# A helical minibinder on bacterial acyl carrier protein

The starting design was a 93-residue minibinder that laid its second and third helices against bacterial acyl carrier protein.

Target sequence: MFEKICDMLVQQLDVNPDTITMDTNIVDDLGADSLDVVELIMALEDEYGVMITDEQATELTTVGAIARFLEAQGK

Starting design: SDEEEEARILAGLTPREAARYRLLLVFINHYGREILEMGDDEDPSSALRMFADALEYYREFLEKHRLPQARRNARSISKYYRAYLRRARRAAQ

Predicted complex (target, then binder):
């Protein structure tokens, strides 16, 4: 899961995957703006066939948070 | 009403466009509340940036799709924007 999320972040944000960890913050560490995060959330929904609630969308701020969310969805 | 016209226009958008609108408002409200509620000893930089970005994209979305702004959104955004300005002004000093 971690590696798949890193691949998506590289594709969406054009960042260096070597610096990404489970604690990496999408906004603070990778410099994503609000639209970048919106697009990432929509990409997660499309790729994994999940529905992300409004509350969950604001909680998916680190690579680890995204990984834990997807694992809870059985992915 | 503005709410009825908003609903009509939103129903005509693609699912992706509708999701973008929903999520921009989610982030405006989330980061706006965070800015309003933060203590003076907390670093507001990320919240300020995310709020300002989301608000800019939201306003562009309204213009692009000729959407009216629902009154409740206008009230909450006005409140959050005043809090944003206070924090931004303090940081400039």
């Amino acid at each position: 899961m971690f590696e798949k999320i890193c691949d998506m972040l590289v594709q969406q944000l054009d960042v260096n995957p070597d610096t990404i960890t489970m604690d990496t913050n999408i906004v603070d560490d990778l410099g994503a703006d609000s639209l970048d995060v919106v697009e990432l959330i929509m990409a997660l929904e499309d790729e994994y066939g999940v529905m992300i609630t409004d509350e969950q969308a604001t909680e998916l701020t680190t690579v680890g948070a995204i990984a834990r969310f997807l694992e809870a969805q059985g992915k | 009403s503005d709410e009825e016209e908003e609903a009509r226009i939103l129903a005509g958008l693609t699912p992706r466009e509708a999701a973008r609108y929903r999520l921009l408002l989610v982030f405006i409200n989330h980061y706006g509340r965070e800015i309003l509620e933060m203590g003076d000893d907390e670093d507001p930089s990320s919240a300020l940036r995310m709020f300002a970005d989301a608000l800019e994209y939201y306003r562009e979305f309204l213009e692009k799709h000729r959407l009216p702004q629902a009154r409740r959104n206008a009230r909450s955004i006005s409140k959050y924007y005043r809090a944003y300005l206070r924090r931004a002004r303090r940081a400039a000093q």

On binder helix 2, L23 and F27 covered a hydrophobic patch around target V38 and I41, flanked by arginines paired with acidic side chains. Helix 3 ran along target residues V27 to L35. The structures and binding effects described here were all computed, and none was measured.

## Helix 1, outside the interface

The first mutant, L10T, changed a leucine that had no stable contact with the target. The predicted effect was positive, and this became the parent sequence, the best design so far and the basis for comparison. The threonine made no lasting contact either. Binder L24 now met target V38 and binder D53 eased off target D33, but the contacts offered no direct explanation.

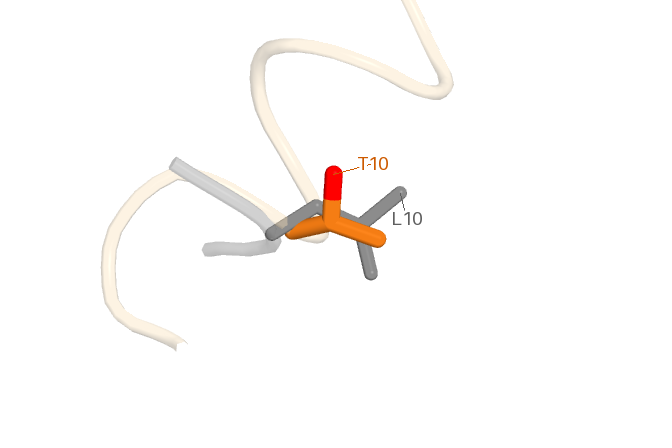
L10T, with the old side chain gray and the new one orange; target residues, blue in close-ups, are too distant to appear here. Only one of the repeated predictions is pictured each time, with dashes for its possible hydrogen bonds; the description keeps to bonds found in a majority of the models.

## Helix 3 and the target's V27–L35 stretch

M50T replaced a methionine that lay against target V27, D33 and S34, with a backbone hydrogen bond to S34. The mutant scored far below the parent sequence, and no reliable bound arrangement emerged. A short, branched threonine probably could not span this surface.

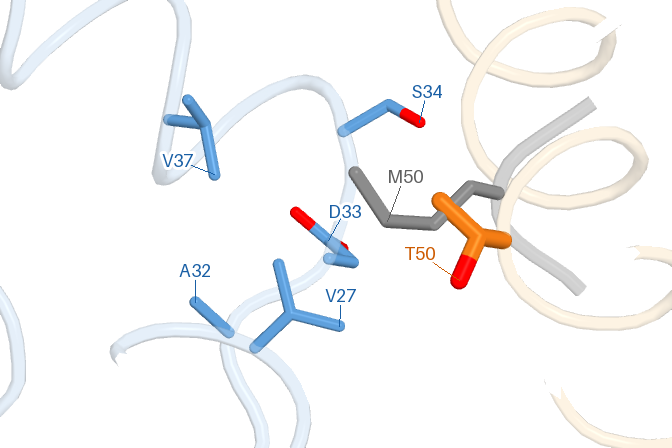
M50T, overlaid on the parent's pose, with target V27, D33 and S34.

Binder Y57 hydrogen-bonded to target D33 and rested on D33 and L35. With Y57L, predicted affinity was much lower. Leucine touched target S34 and L35 but had no hydroxyl to offer the aspartate, suggesting that hydrophobic contact alone was insufficient.

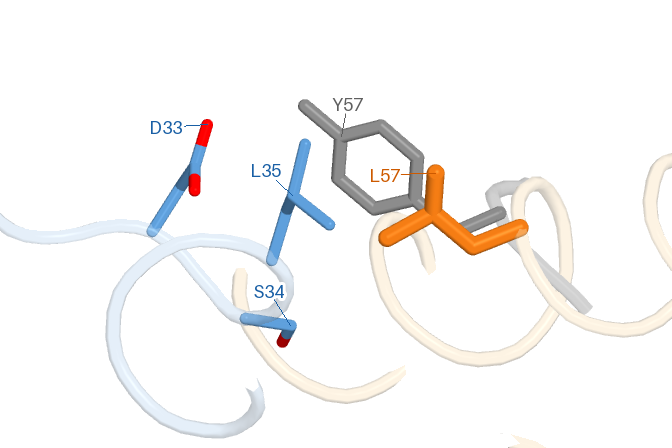
Y57L beside target D33, S34 and L35.

S46W put a large ring in place of a serine that hydrogen-bonded to target D28. The predicted effect was strongly negative. Tryptophan leaned on target V27 and D28 without that bond, and binder R49 and M50 lost contacts too, as though its bulk had disturbed the seating of the helix.

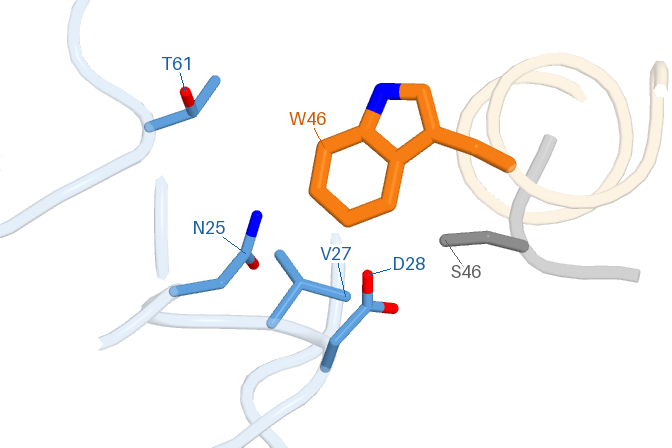
S46W among target N25, V27, D28 and T61.

Y57S exchanged the tyrosine over target D33 and L35 for a small polar residue. It was predicted to weaken binding. Serine only grazed L35, its hydroxyl presumably too far from D33. Both replacements had lost the hydrogen bond, though the contacts did not explain why leucine fared worse.

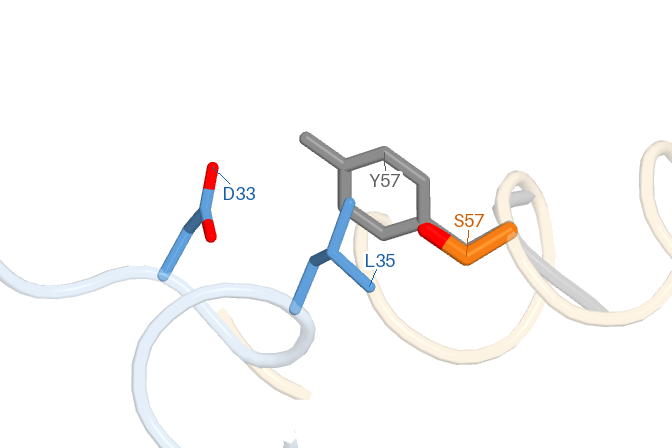
Y57S with target D33 and L35.

Binder R49 donated a hydrogen bond to the backbone of target A32. When it was changed in R49M, predicted affinity decreased. Methionine merely brushed target V27 and A32, probably because it has length but no donor for a backbone carbonyl.

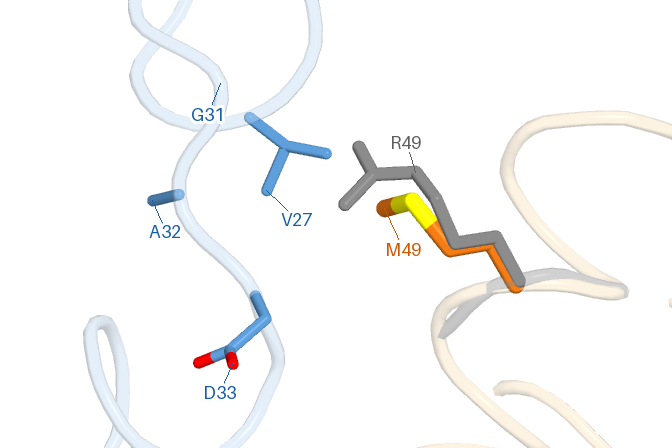
R49M near target V27, G31, A32 and D33.

## Helix 2 around target M42

R16V removed an arginine that lay across target M42 and formed salt bridges with E39 and D46. This mutant scored below the parent sequence. Valine made no salt bridges and scarcely reached M42, so lost charge or lost length could have been responsible.

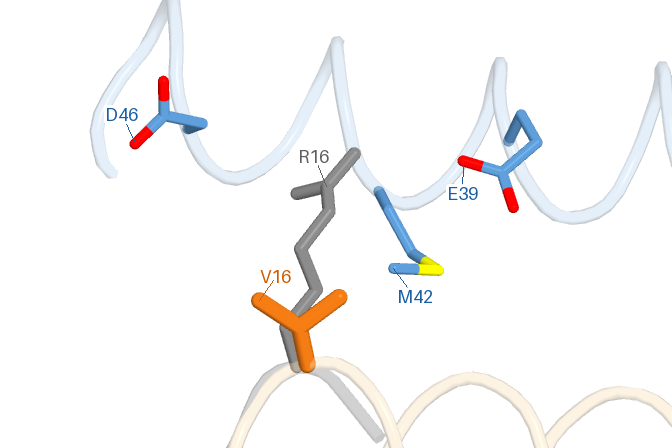
R16V facing target E39, M42 and D46.

L23S changed the leucine nestled among target V38, I41 and M42. Predicted affinity decreased sharply, and the binder could not be placed on the target with confidence. A small polar side chain likely left the hydrophobic center of the site unfilled.

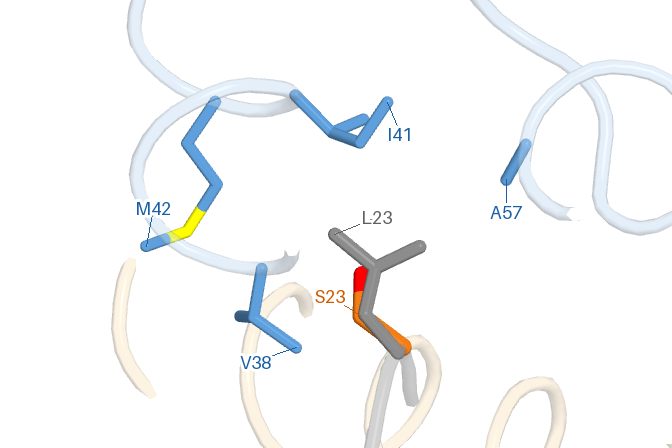
L23S, overlaid on the parent's pose, with target V38, I41, M42 and A57.

Binder A19 touched only target M42. A19R was predicted to strengthen binding and joined L10T in the parent sequence. The arginine kept that contact, formed salt bridges with target E45 and D54, and hydrogen-bonded to the backbone of target I52. Binder R22 gave up its own bridge to E45, so position 19 seemed the better place from which to reach these acids.

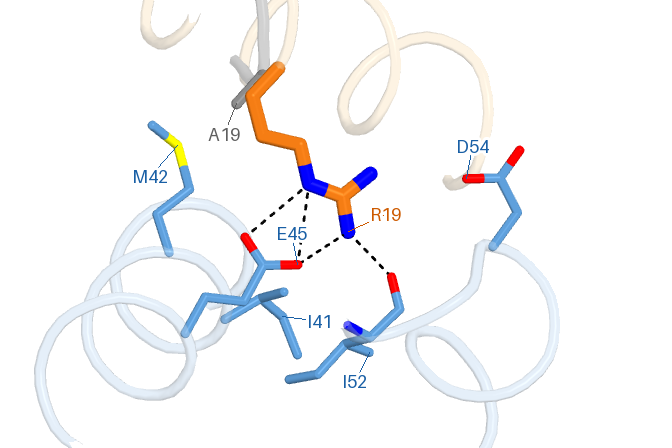
A19R with target M42, E45, I52 and D54.

In the new parent sequence, binder R16 contacted target M42 and paired with D46. R16M left predicted affinity about the same. Methionine held on to M42 without a salt bridge, suggesting that reach mattered more than charge, although valine had been tested before binder R19 was present.

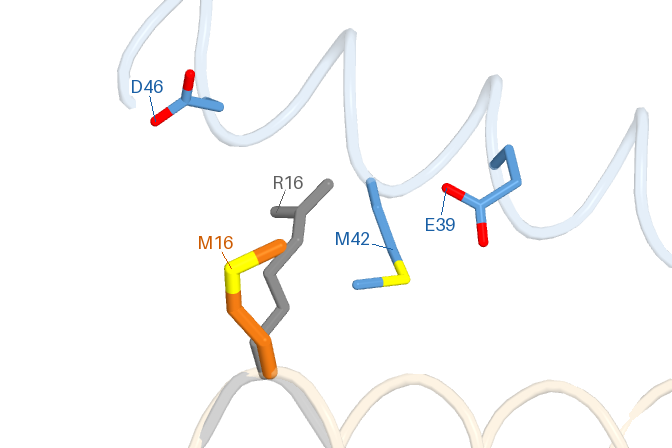
R16M opposite target E39, M42 and D46.

## Across both contact helices

M50Q put an amide in place of the methionine on target V27, D33 and S34. The predicted effect was neutral, and the change was not kept. Glutamine still lay on V27 and hydrogen-bonded to S34 and the target's A32 backbone, while binder R49 lost its bond to A32. Set beside threonine, this suggested a need for a long, flexible side chain, polar or not.

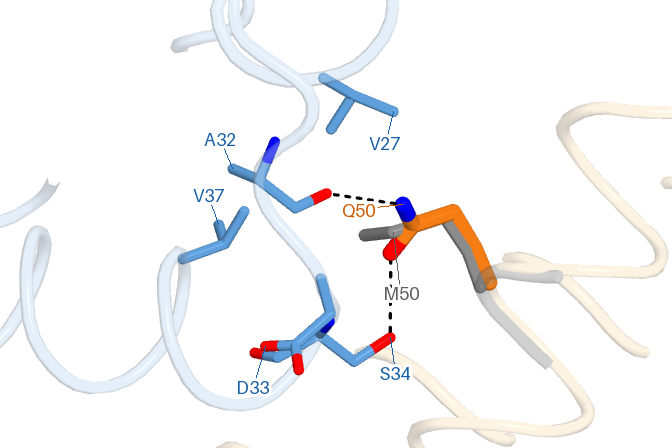
M50Q against target V27, A32, D33 and S34.

R20V shortened an arginine that paired with target E39 and touched M42. It scored level with the parent sequence, which stayed as it was. Valine retained only the M42 contact, so the salt bridge appeared dispensable, as ion pairs exposed to water often are.

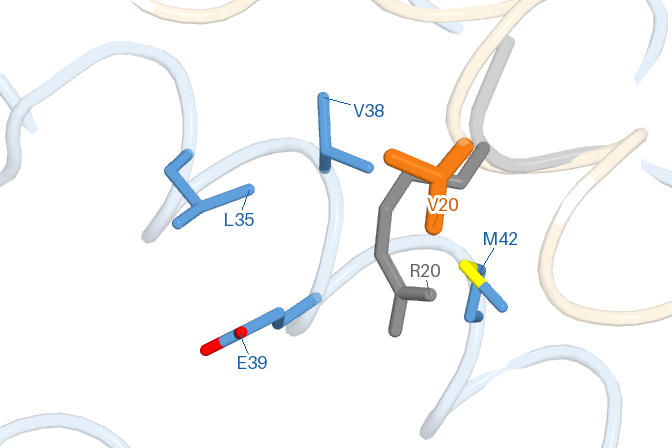
R20V near target L35, V38, E39 and M42.

Binder H30 rested on target T58. For H30T, predicted affinity was lower. Threonine touched the same residue, so the contacts left the loss unexplained.

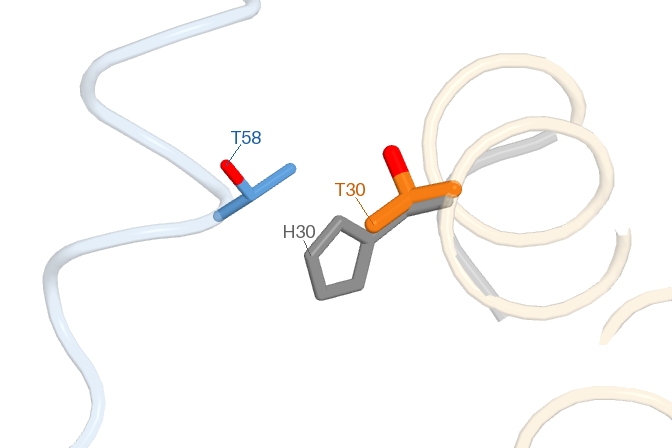
H30T next to target T58.

A54V enlarged a binder alanine that had a backbone hydrogen bond with target S34. Predicted affinity hardly moved, and alanine stayed. Valine and binder Y57 both pressed against S34, while binder S46 and R49 lost their hydrogen bonds to the target. The gains and losses may have cancelled.

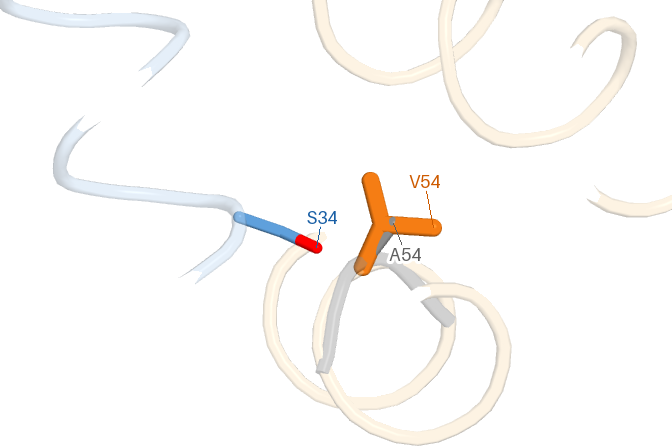
A54V next to target S34.

R22Y replaced an arginine that by now only leaned on target D54. The predicted effect was negligible, and the parent sequence stood. Tyrosine found no consistent partner and binder R19 lost its bridge to target D54, implying that neither of those contacts was essential.

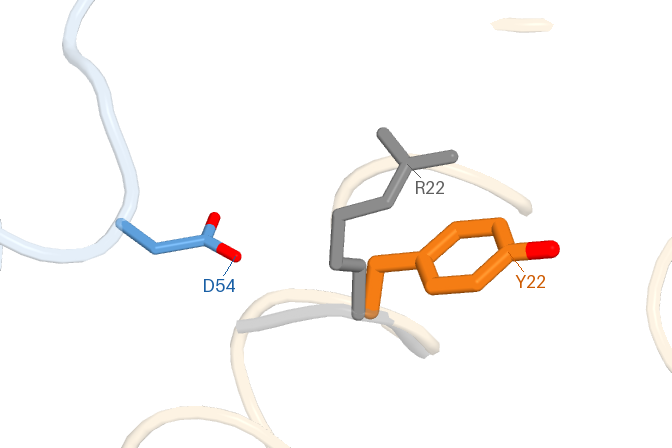
R22Y with target D54.

R16K substituted lysine for the arginine on target M42 and D46. It scored about the same as the parent sequence and was not carried forward. Lysine preserved both contacts, consistent with the idea that various long side chains could serve here.

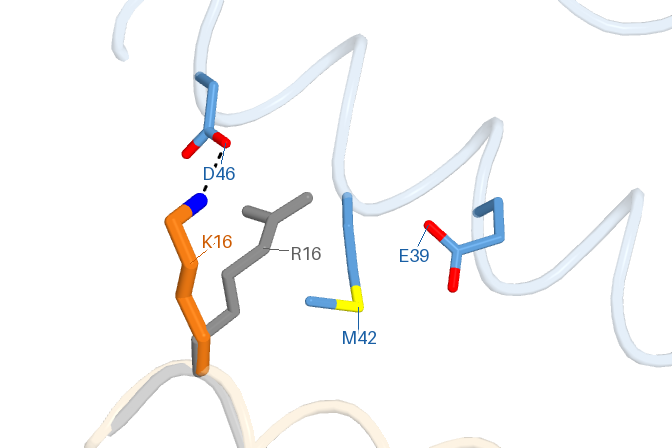
R16K alongside target E39, M42 and D46.

## Opposite the target's aspartates

Binder D53 sat against target D33, placing like charges close together. With D53S, predicted affinity increased, and the change entered the parent sequence. Serine still touched D33 and hydrogen-bonded to the backbone of target S34, while binder R49 gained contact with target G31 and binder M50 with target V37. Relief of repulsion and the new bond probably both helped helix 3 settle.

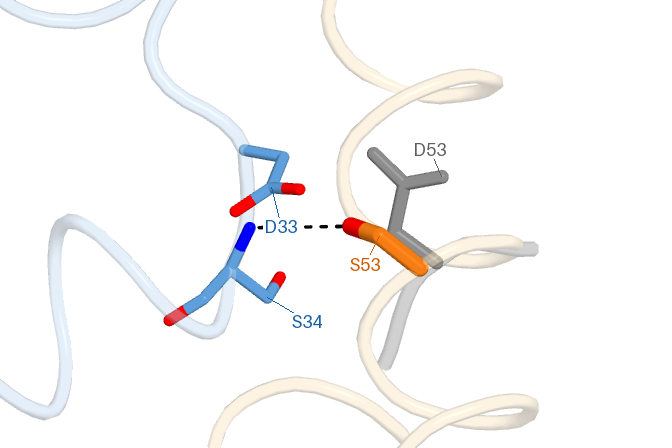
D53S facing target D33 and S34.

V26G stripped away a side chain that rested on target D54. The predicted effect was negative. Glycine kept no regular contact, although binder S53 gained a further hydrogen bond to target S34. Lost packing and glycine's tendency to loosen helices were both plausible causes.

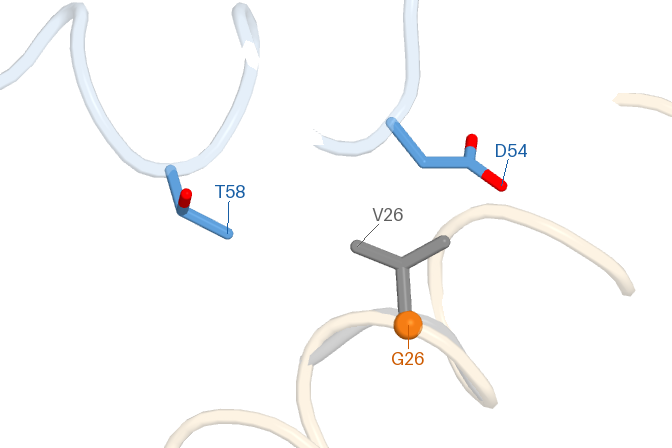
V26G near target D54 and T58.

S46Q lengthened the serine that hydrogen-bonded to target D28. The change was predicted to weaken binding. Glutamine lay on target V27 and, like tryptophan, missed the bond to D28. Because A54V had lost that bond at no net cost, small size may have mattered as well.

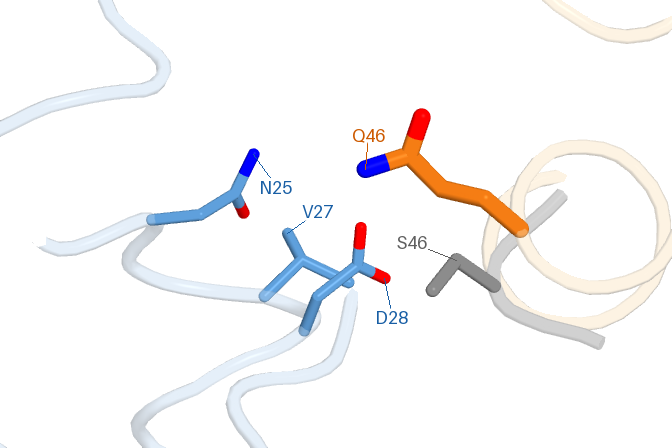
S46Q among target N25, V27 and D28.

## The whole interface

The best design carried L10T/A19R/D53S. It scored far above the starting design, and its interface was predicted with confidence.

Final sequence: SDEEEEARITAGLTPREARRYRLLLVFINHYGREILEMGDDEDPSSALRMFASALEYYREFLEKHRLPQARRNARSISKYYRAYLRRARRAAQ

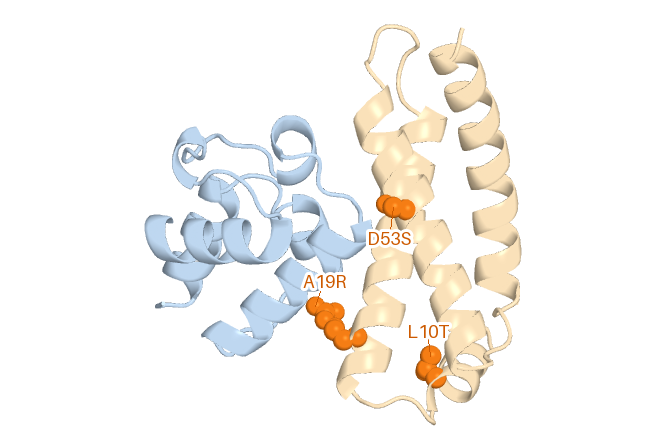
The final complex, with the target pale blue, the binder pale orange and the side chains of L10T/A19R/D53S as orange spheres.

On helix 2, the predictions favored a hydrophobic side chain at binder position 23, covering target V38, I41 and M42, and an arginine at 19 reaching target E45, D54 and the I52 backbone. Binder F27 also lay across the hydrophobic patch but was never varied. Binder V26 and H30 were preferred to the smaller residues tried. Position 16 seemed to need length more than charge, while 20 and 22 each tolerated losing an arginine.

On helix 3, they favored a small hydrogen-bonding residue at 46, arginine at 49 for the target backbone, methionine or glutamine at 50, serine at 53, and tyrosine at 57 for target D33 and L35. They argued against bulk at 46, short side chains at 16, 23 or 50, and an acidic residue facing target D33.